Changes to a nanobody against a TIGR01244 family phosphatase from Paracoccaceae

The target phosphatase: MNIRKVASDIAVSDQLGPKDLPLVRSLGYRSVVCNRPDGESGDQPLFESVQTAAELSDIATRYLPIVSGAPTPDAIDEMRILIRELPKPILLYCRSGARSAMLVEAALAGRSDQ

The starting nanobody, numbered sequentially along its chain: EVQLVESGGGVVQPGGSLRLSCVASRISVSDLDIAWYRQTPGNQRDWLATIEDDGLISYADSVKGRFTVSRDNAKNTVYLQMNSLRPEDTALYYCRDMINMYWGQGTLVTVSS

Predicted starting complex, target first:
């Protein structure tokens, strides 16, 4: 589990499993956003498994899958809503964290552009 | 700690080709997601392509079919092959470590007749 901060109150990581959620909570995160579509890899935990474990650890979750490539305008708009509404700090994840980082950067850049 | 060095930029005529290199140190490129970006003056850096550590490659629509990413693990290098270059491809090109969130220094590509 490789967590990196990308903005105030926002971090990204590689793939989370259900067993990671107690540690994620102990590190202070209140929300987790999954950016990895279910079924990308045979060894990938389903989002539902992560969601169930997060509920037990008092972590809000959202599923916002990003297929490889640039995030769509709709995904960027949804991420802006989530940044505004989710309990902070927020941890996003995908396979490596790269797609999550691109999504957050796009969401925050639009904020400065009106 | 991770360092990325771009090279291979230069001046080329429209329709020409260039290959950019992104050499990593202190960590294997096979453990990184490397993205290519470019920037023109006064604009944000534009994402072009990413190669993930498992070899999955994705491209921005604006360069799909003209640009190709590849990786040579023995040389610890990621390449950007740019074909059919146009004046609007003139920019400063960066590689980025998407795992550790570090930028390279950039290499300038100028496409002019």
């Amino acid at each position: 589990m490789n967590i990196r901060k990308v903005a105030s109150d926002i971090a990204v990581s590689d793939q989370l499993g259900p067993k990671d959620l107690p540690l994620v909570r102990s590190l202070g995160y209140r929300s987790v956003v999954c950016n990895r579509p279910d079924g990308e890899s045979g060894d990938q935990p389903l989002f539902e498994s992560v969601q169930t474990a997060a509920e037990l650890s008092d972590i809000a979750t959202r599923y916002l899958p990003i297929v490889s490539g640039a995030p769509t305008p709709d995904a960027i708009d949804e991420m802006r809503i989530l940044i505004r509404e989710l309990p902070k700090p927020i941890l996003l994840y995908c396979r490596s964290g790269a797609r999550s980082a691109m999504l957050v950067e796009a969401a925050l850049a639009g904020r400065s552009d009106q | 700690e991770v360092q990325l060095v771009e090279s291979g930029g230069g001046v080329v005529q429209p329709g020409g080709s260039l290959r950019l290199s992104c050499v990593a140190s202190r960590i294997s490129v096979s453990d990184l997601d490397i993205a290519w970006y470019r920037q023109t003056p006064g604009n944000q850096r534009d994402w072009l392509a990413t190669i993930e550590d498992d070899g999955l490659i994705s491209y921005a629509d604006s360069v799909k079919g003209r640009f190709t990413v590849s990786r040579d693990n023995a040389k610890n290098t990621v390449y950007l092959q740019m074909n059919s270059l146009r004046p609007e491809d003139t920019a400063l090109y960066y590689c980025r470590d998407m795992i550790n969130m570090y930028w390279g220094q950039g290499t300038l590509v100028t496409v002019s007749s």

All structures here, and all verdicts on whether a change strengthens, weakens or preserves binding, are computed rather than measured.

Step 1. Q: How does D53W+D54W, in the binder's CDR2, compare with the starting design? A: It is far inferior by the score. Both aspartates form salt bridges with Arg95, in a loop of the target, and with two tryptophans the complex cannot be modelled reliably. Lost negative charge and added bulk are both plausible causes, and the step does not separate the two positions. The starting design remains the incumbent.

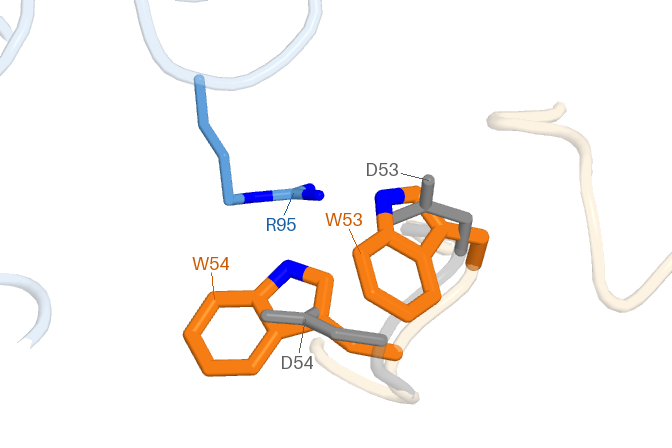
D53W+D54W near the target's Arg95, with old side chains gray, new ones orange and target residues blue. Throughout, dashed lines are the polar contacts of just the one model drawn; the text counts only contacts that most of the models share.

Step 2. Q: What comes of E52L, also in CDR2? A: The variant is predicted to bind much more weakly, and is dropped. The binder's Glu52 both lies against the target's Arg95 and forms a salt bridge with it, whereas the leucine version has no dependable bound structure. Leucine could supply nonpolar contact but cannot pair with a positive charge, so the carboxylate is probably what matters.

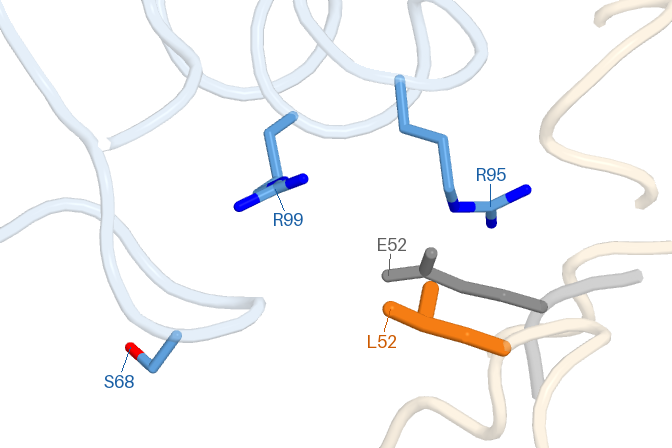
E52L with the target's Ser68, Arg95 and Arg99.

Step 3. Q: How does the binder fare with D33Y+M101Y, in CDR1 and CDR3 respectively? A: It is far inferior by the score, and neither change is kept. The binder's Asp33 makes a salt bridge to the target's Arg95, hydrogen-bonds to Ser96 and touches Ala98, while the binder's Met101 rests on the target's helical Ala101. With both tyrosines, the binder's placement becomes uncertain. Either ring might crowd its site, and the first also removes a charge.

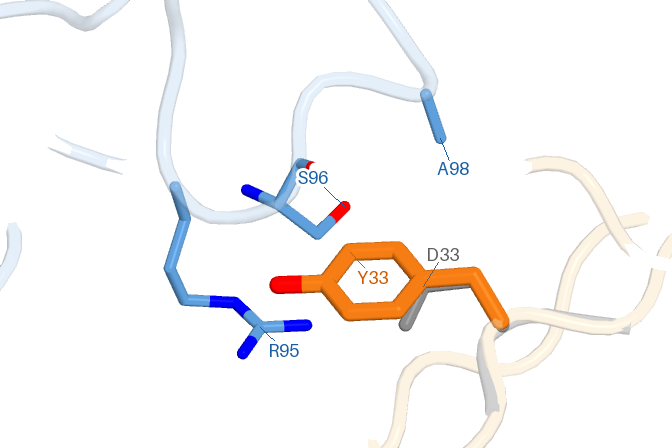
D33Y, laid onto the earlier design's pose, with the target's Arg95, Ser96 and Ala98.

Step 4. Q: What is the effect of S58Y in CDR2? A: Predicted binding is tighter, and this design becomes the incumbent. The binder's Ser58 only grazes the target's loop residues Ser68 and Gly69, but tyrosine settles against both. Glycine leaves the backbone exposed, which likely offers a good surface for a flat ring. The gain comes even though the binder's Asp33 loses its contact with the target's Ala98.

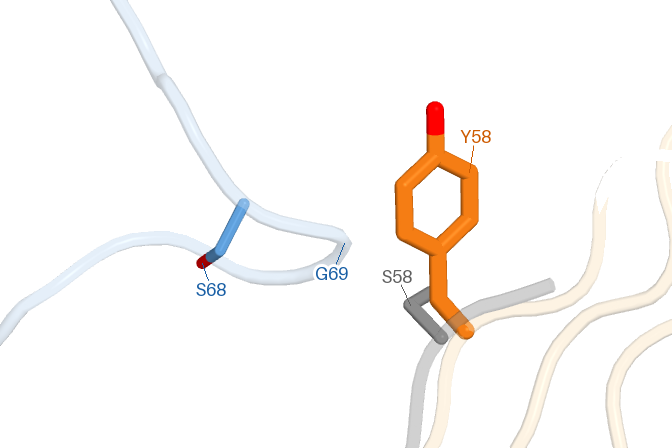
S58Y with the target's Ser68 and Gly69.

Step 5. Q: Where does D54N, in CDR2, stand against the incumbent? A: It is superior by the score and is carried forward along with S58Y. In the incumbent, the binder's Asp54 now only skims the target's Arg95, and asparagine does the same, so the contacts do not explain the gain. One possibility is that removing a poorly paired charge eases repulsion among the binder's neighboring acids.

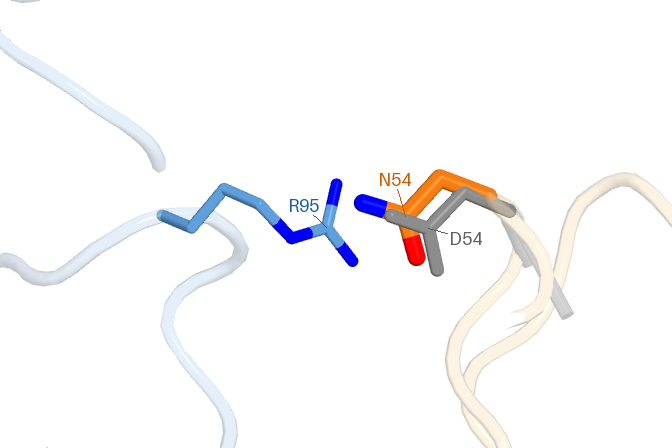
D54N with the target's Arg95.

Step 6. Q: What does S28T do in CDR1? A: Predicted binding is essentially unchanged, so the incumbent keeps its serine. Neither serine nor threonine at this binder position stays in contact with the target. An extra methyl group on a small polar residue away from the interface presumably has little to act on.

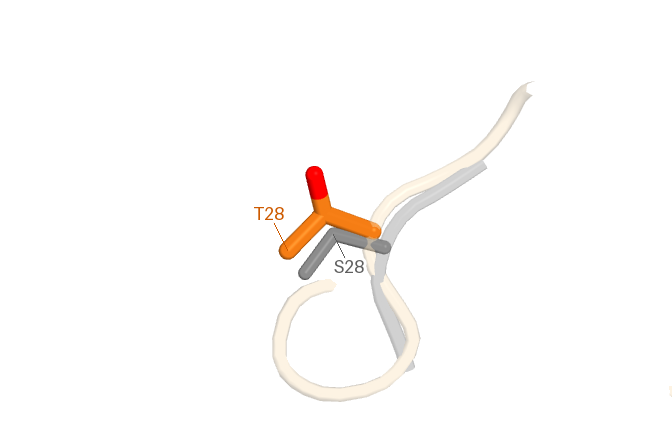
S28T, with no target residue close enough to be drawn.

Step 7. Q: How does M98E, in CDR3, turn out? A: It is predicted to bind far more weakly and is discarded. The binder's Met98 lies on Ala98 and Met102, a nonpolar patch on a target helix. The glutamate variant yields no trustworthy complex. Covering that patch with a carboxylate would strip water from a charge without giving it a partner, which probably accounts for the loss.

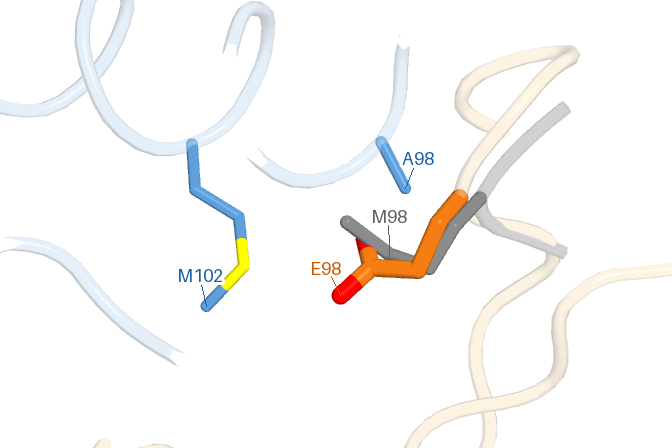
M98E, laid onto the earlier design's pose, with the target's Ala98 and Met102.

Step 8. Q: What follows from R96G in CDR3? A: The design is far inferior by the score, and the incumbent stands. The binder's Arg96 forms a salt bridge with Glu105 on the target helix. Glycine has no side chain to reach it, and no reliable binding arrangement emerges. The missing ion pair is a likely cause, though glycine could also loosen the base of CDR3.

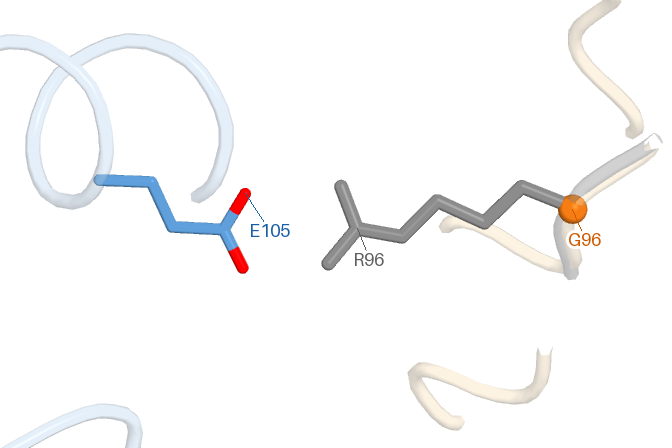
R96G, laid onto the earlier design's pose, with the target's Glu105.

Step 9. Q: How does D33W, in CDR1, compare with the incumbent? A: Its predicted binding is much weaker, so the aspartate stays. The binder's Asp33 engages two adjacent target residues, Arg95 through a salt bridge and Ser96 through a hydrogen bond. With tryptophan, the model cannot place the binder with confidence. A large neutral ring seems a poor substitute for a compact acid in this polar spot.

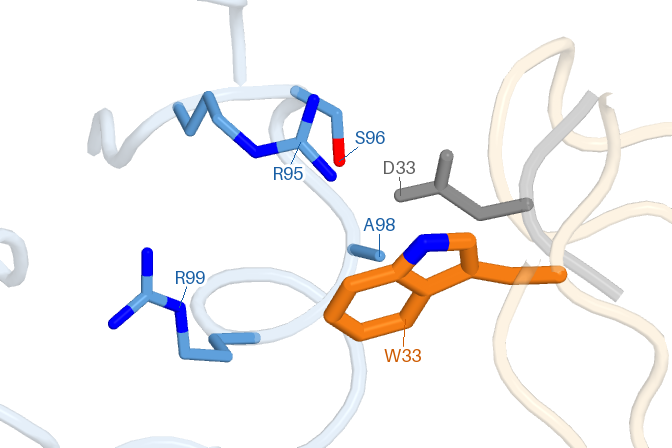
D33W with the target's Arg95, Ser96, Ala98 and Arg99.

Step 10. Q: What is the outcome of D53E in CDR2? A: It is about level with the incumbent by the score and is not adopted. The binder's Asp53 has a salt bridge to the target's Arg95. Glutamate keeps that bridge and, being one carbon longer, also leans on the arginine. The extra contact brings no clear benefit, which suggests that either length of acid serves here.

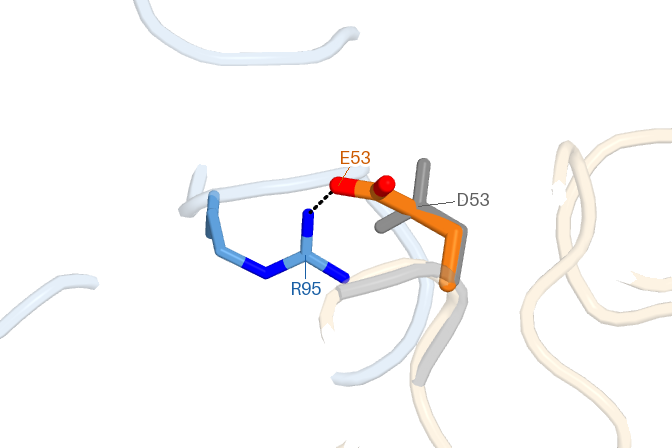
D53E with the target's Arg95.

Step 11. Q: What happens with D33Y alone, in CDR1? A: The design is predicted to bind more weakly and is set aside. The binder's Tyr33 hydrogen-bonds to the target's Arg95 and sits against Ser96 and Ala98, but the aspartate's salt bridge and its hydrogen bond to Ser96 are gone. Elsewhere, the binder's Glu52 loses its packing against the target's Arg95, and the binder's Met98 comes off the target's Ala98. The ring apparently fits only by disturbing its neighbors, and its new contacts do not seem to repay the lost charge.

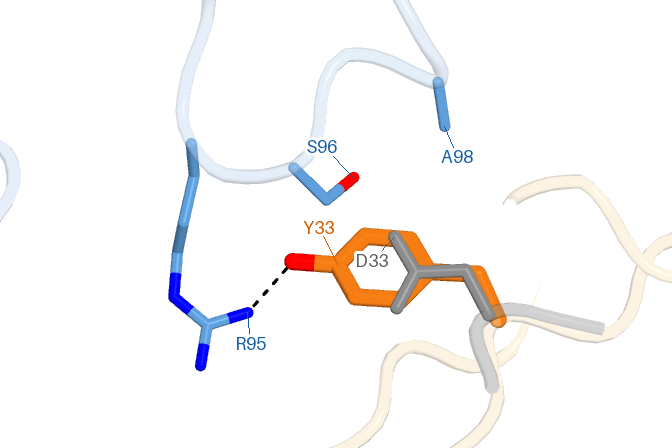
D33Y with the target's Arg95, Ser96 and Ala98.

Step 12. Q: How does E52L fare in a CDR2 that now carries Asn54 and Tyr58? A: It is far inferior by the score and is again left out. The binder's Glu52 still presses on the target's Arg95 and pairs with its charge, and leucine once more leaves the complex without a credible structure. The same result in two backgrounds supports the inference that this acid is an anchor.

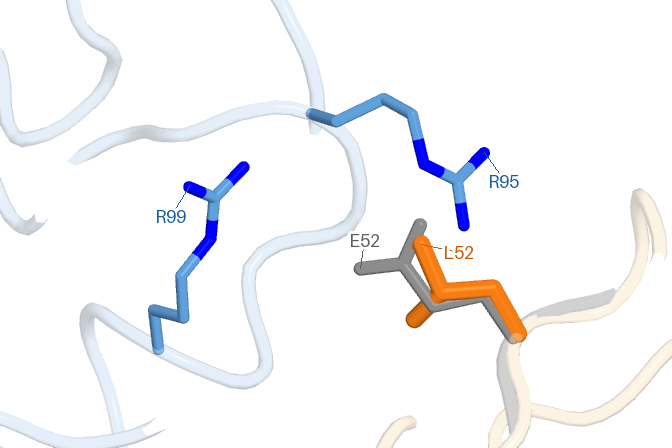
E52L, laid onto the earlier design's pose, with the target's Arg95 and Arg99.

Step 13. Q: What does V29L+M101L, in CDR1 and CDR3 respectively, do to the design? A: It is predicted to bind more tightly, and both changes enter the incumbent. Binder position 29 has no lasting target contact as valine or leucine. The binder's Leu101 rests on the target's Ala101, just as methionine does. Leucine is less flexible and may suit that small nonpolar surface, but the contacts show no reason for the gain, and neither change can be credited alone.

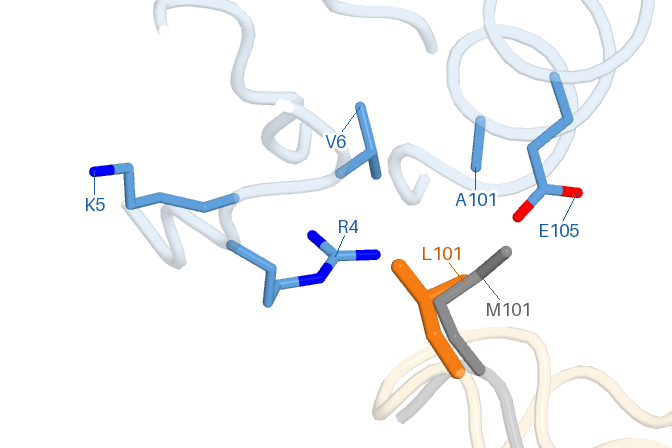
M101L with the target's Arg4, Lys5, Val6, Ala101 and Glu105.

Step 14. Q: What is the result of R96F in CDR3? A: Predicted binding is much weaker, and the incumbent is retained. Phenylalanine cannot reproduce the salt bridge from the binder's Arg96 to the target's Glu105, and the variant has no convincing bound position. Since a large side chain does poorly here just as glycine does, filling the space is probably not enough.

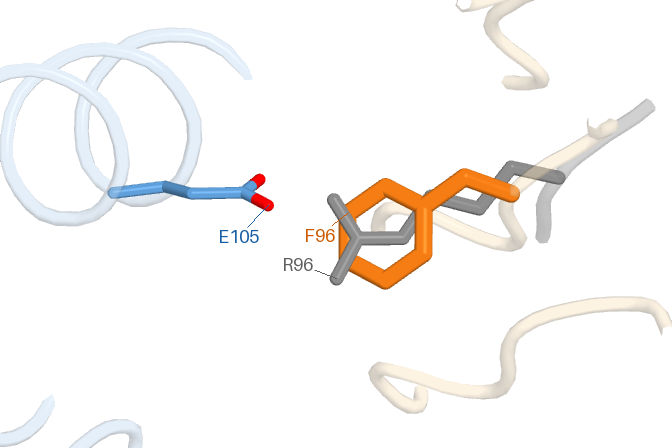
R96F with the target's Glu105.

Step 15. Q: How does I99E, in CDR3, measure up? A: It is far inferior by the score and is not kept. The binder's Ile99 lies against the target's Ser96 and makes a backbone hydrogen bond to Arg4, in a target strand. Glutamate preserves that bond and adds one to the target's Asn2, and the binder's Met98 gains a backbone bond to Arg4 too. The packing on Ser96 disappears, however. The added hydrogen bonds apparently cannot offset trading a fitted nonpolar side chain for a charged one.

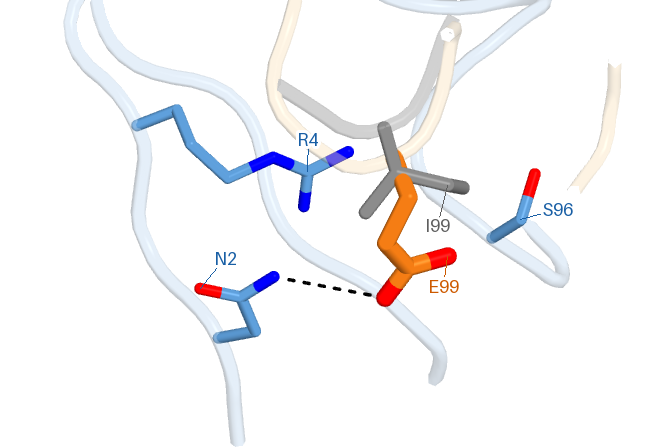
I99E with the target's Asn2, Arg4 and Ser96.

Step 16. Q: What does R96I bring about in CDR3? A: The variant is predicted to bind far more weakly, so arginine stays. Isoleucine offers nothing to replace the bridge between the binder's Arg96 and the target's Glu105, and the modelled complex is unreliable. Glycine, phenylalanine and isoleucine differ greatly in shape but all lack a positive charge, which points to the ion pair as the important feature.

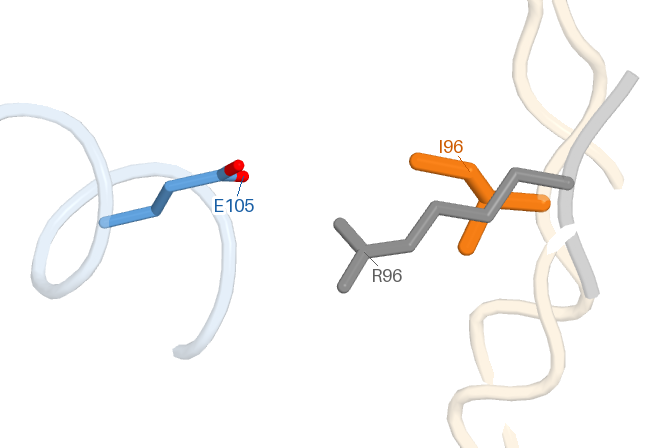
R96I with the target's Glu105.

Step 17. Q: How does Y58H+I99W, in CDR2 and CDR3 respectively, compare with the incumbent? A: It is far inferior by the score, and neither change is adopted. The binder's His58 still touches the target's Gly69 but loses the contact that tyrosine has with Ser68. The binder's Trp99 keeps the backbone bond to the target's Arg4 and the contact with Ser96, and also reaches Asn2 and Asp14. The smaller ring at 58 may cover too little, or the larger one at 99 may fit awkwardly among polar residues. The step cannot tell these apart.

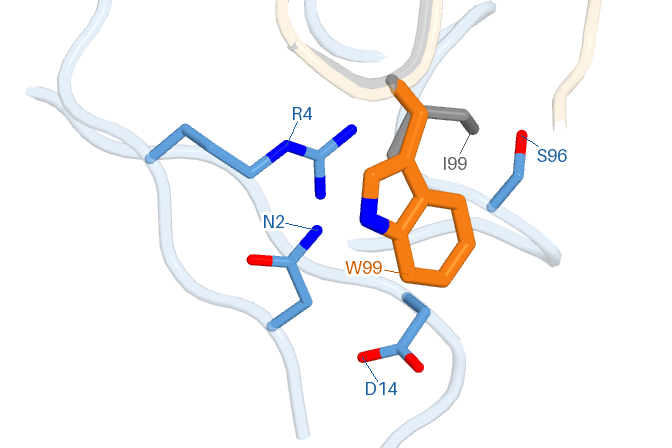
I99W with the target's Asn2, Arg4, Asp14 and Ser96.

The best design overall is the incumbent from step 13, carrying V29L+D54N+S58Y+M101L. It is predicted to bind far more tightly than the starting design, and its interface is modelled with confidence.

Its sequence: EVQLVESGGGVVQPGGSLRLSCVASRISLSDLDIAWYRQTPGNQRDWLATIEDNGLIYYADSVKGRFTVSRDNAKNTVYLQMNSLRPEDTALYYCRDMINLYWGQGTLVTVSS

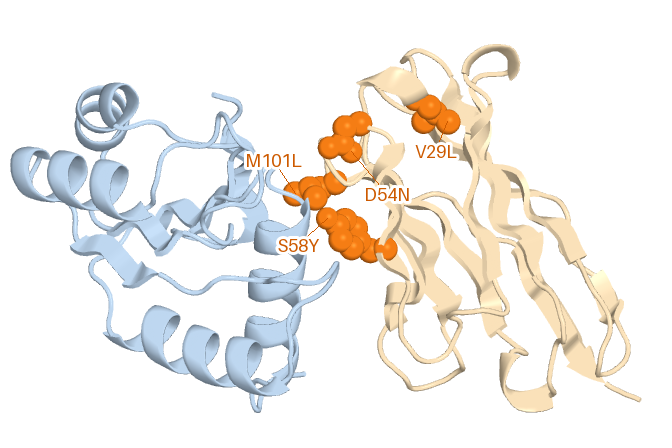
The whole final complex, with the target pale blue, the binder pale orange and the side chains that differ from the start as orange spheres.

Against this target, the predictions favor charge pairing at two sites. The target's Arg95 is met by acids at binder positions 33, 52 and 53, with Asp33 also hydrogen-bonding to the target's Ser96. Position 53 accepts aspartate or glutamate, while at the more peripheral 54 neutral asparagine is preferred to aspartate. The target's Glu105 calls for a positive partner, supplied by the binder's Arg96.

Around these pairs, the predictions favor nonpolar and aromatic packing. The binder's Tyr58 covers the target's Ser68 and Gly69, and its framework Trp47, never varied here, lies on Gly69, Ala70 and Met102. In CDR3, Met98 rests on the target's Ala98 and Met102, and Ile99 meets the target's Ser96 while its backbone bonds to Arg4. The binder's Leu101 sits on the target's Ala101, though its benefit is seen only together with Leu29.

The predictions argue against aromatic rings at binder position 33, leucine at 52, uncharged residues at 96 and glutamate at 98 or 99. They also disfavor the combinations D53W+D54W and Y58H+I99W. New contacts are no guarantee of tighter predicted binding, especially when they cost a salt bridge or an existing nonpolar fit.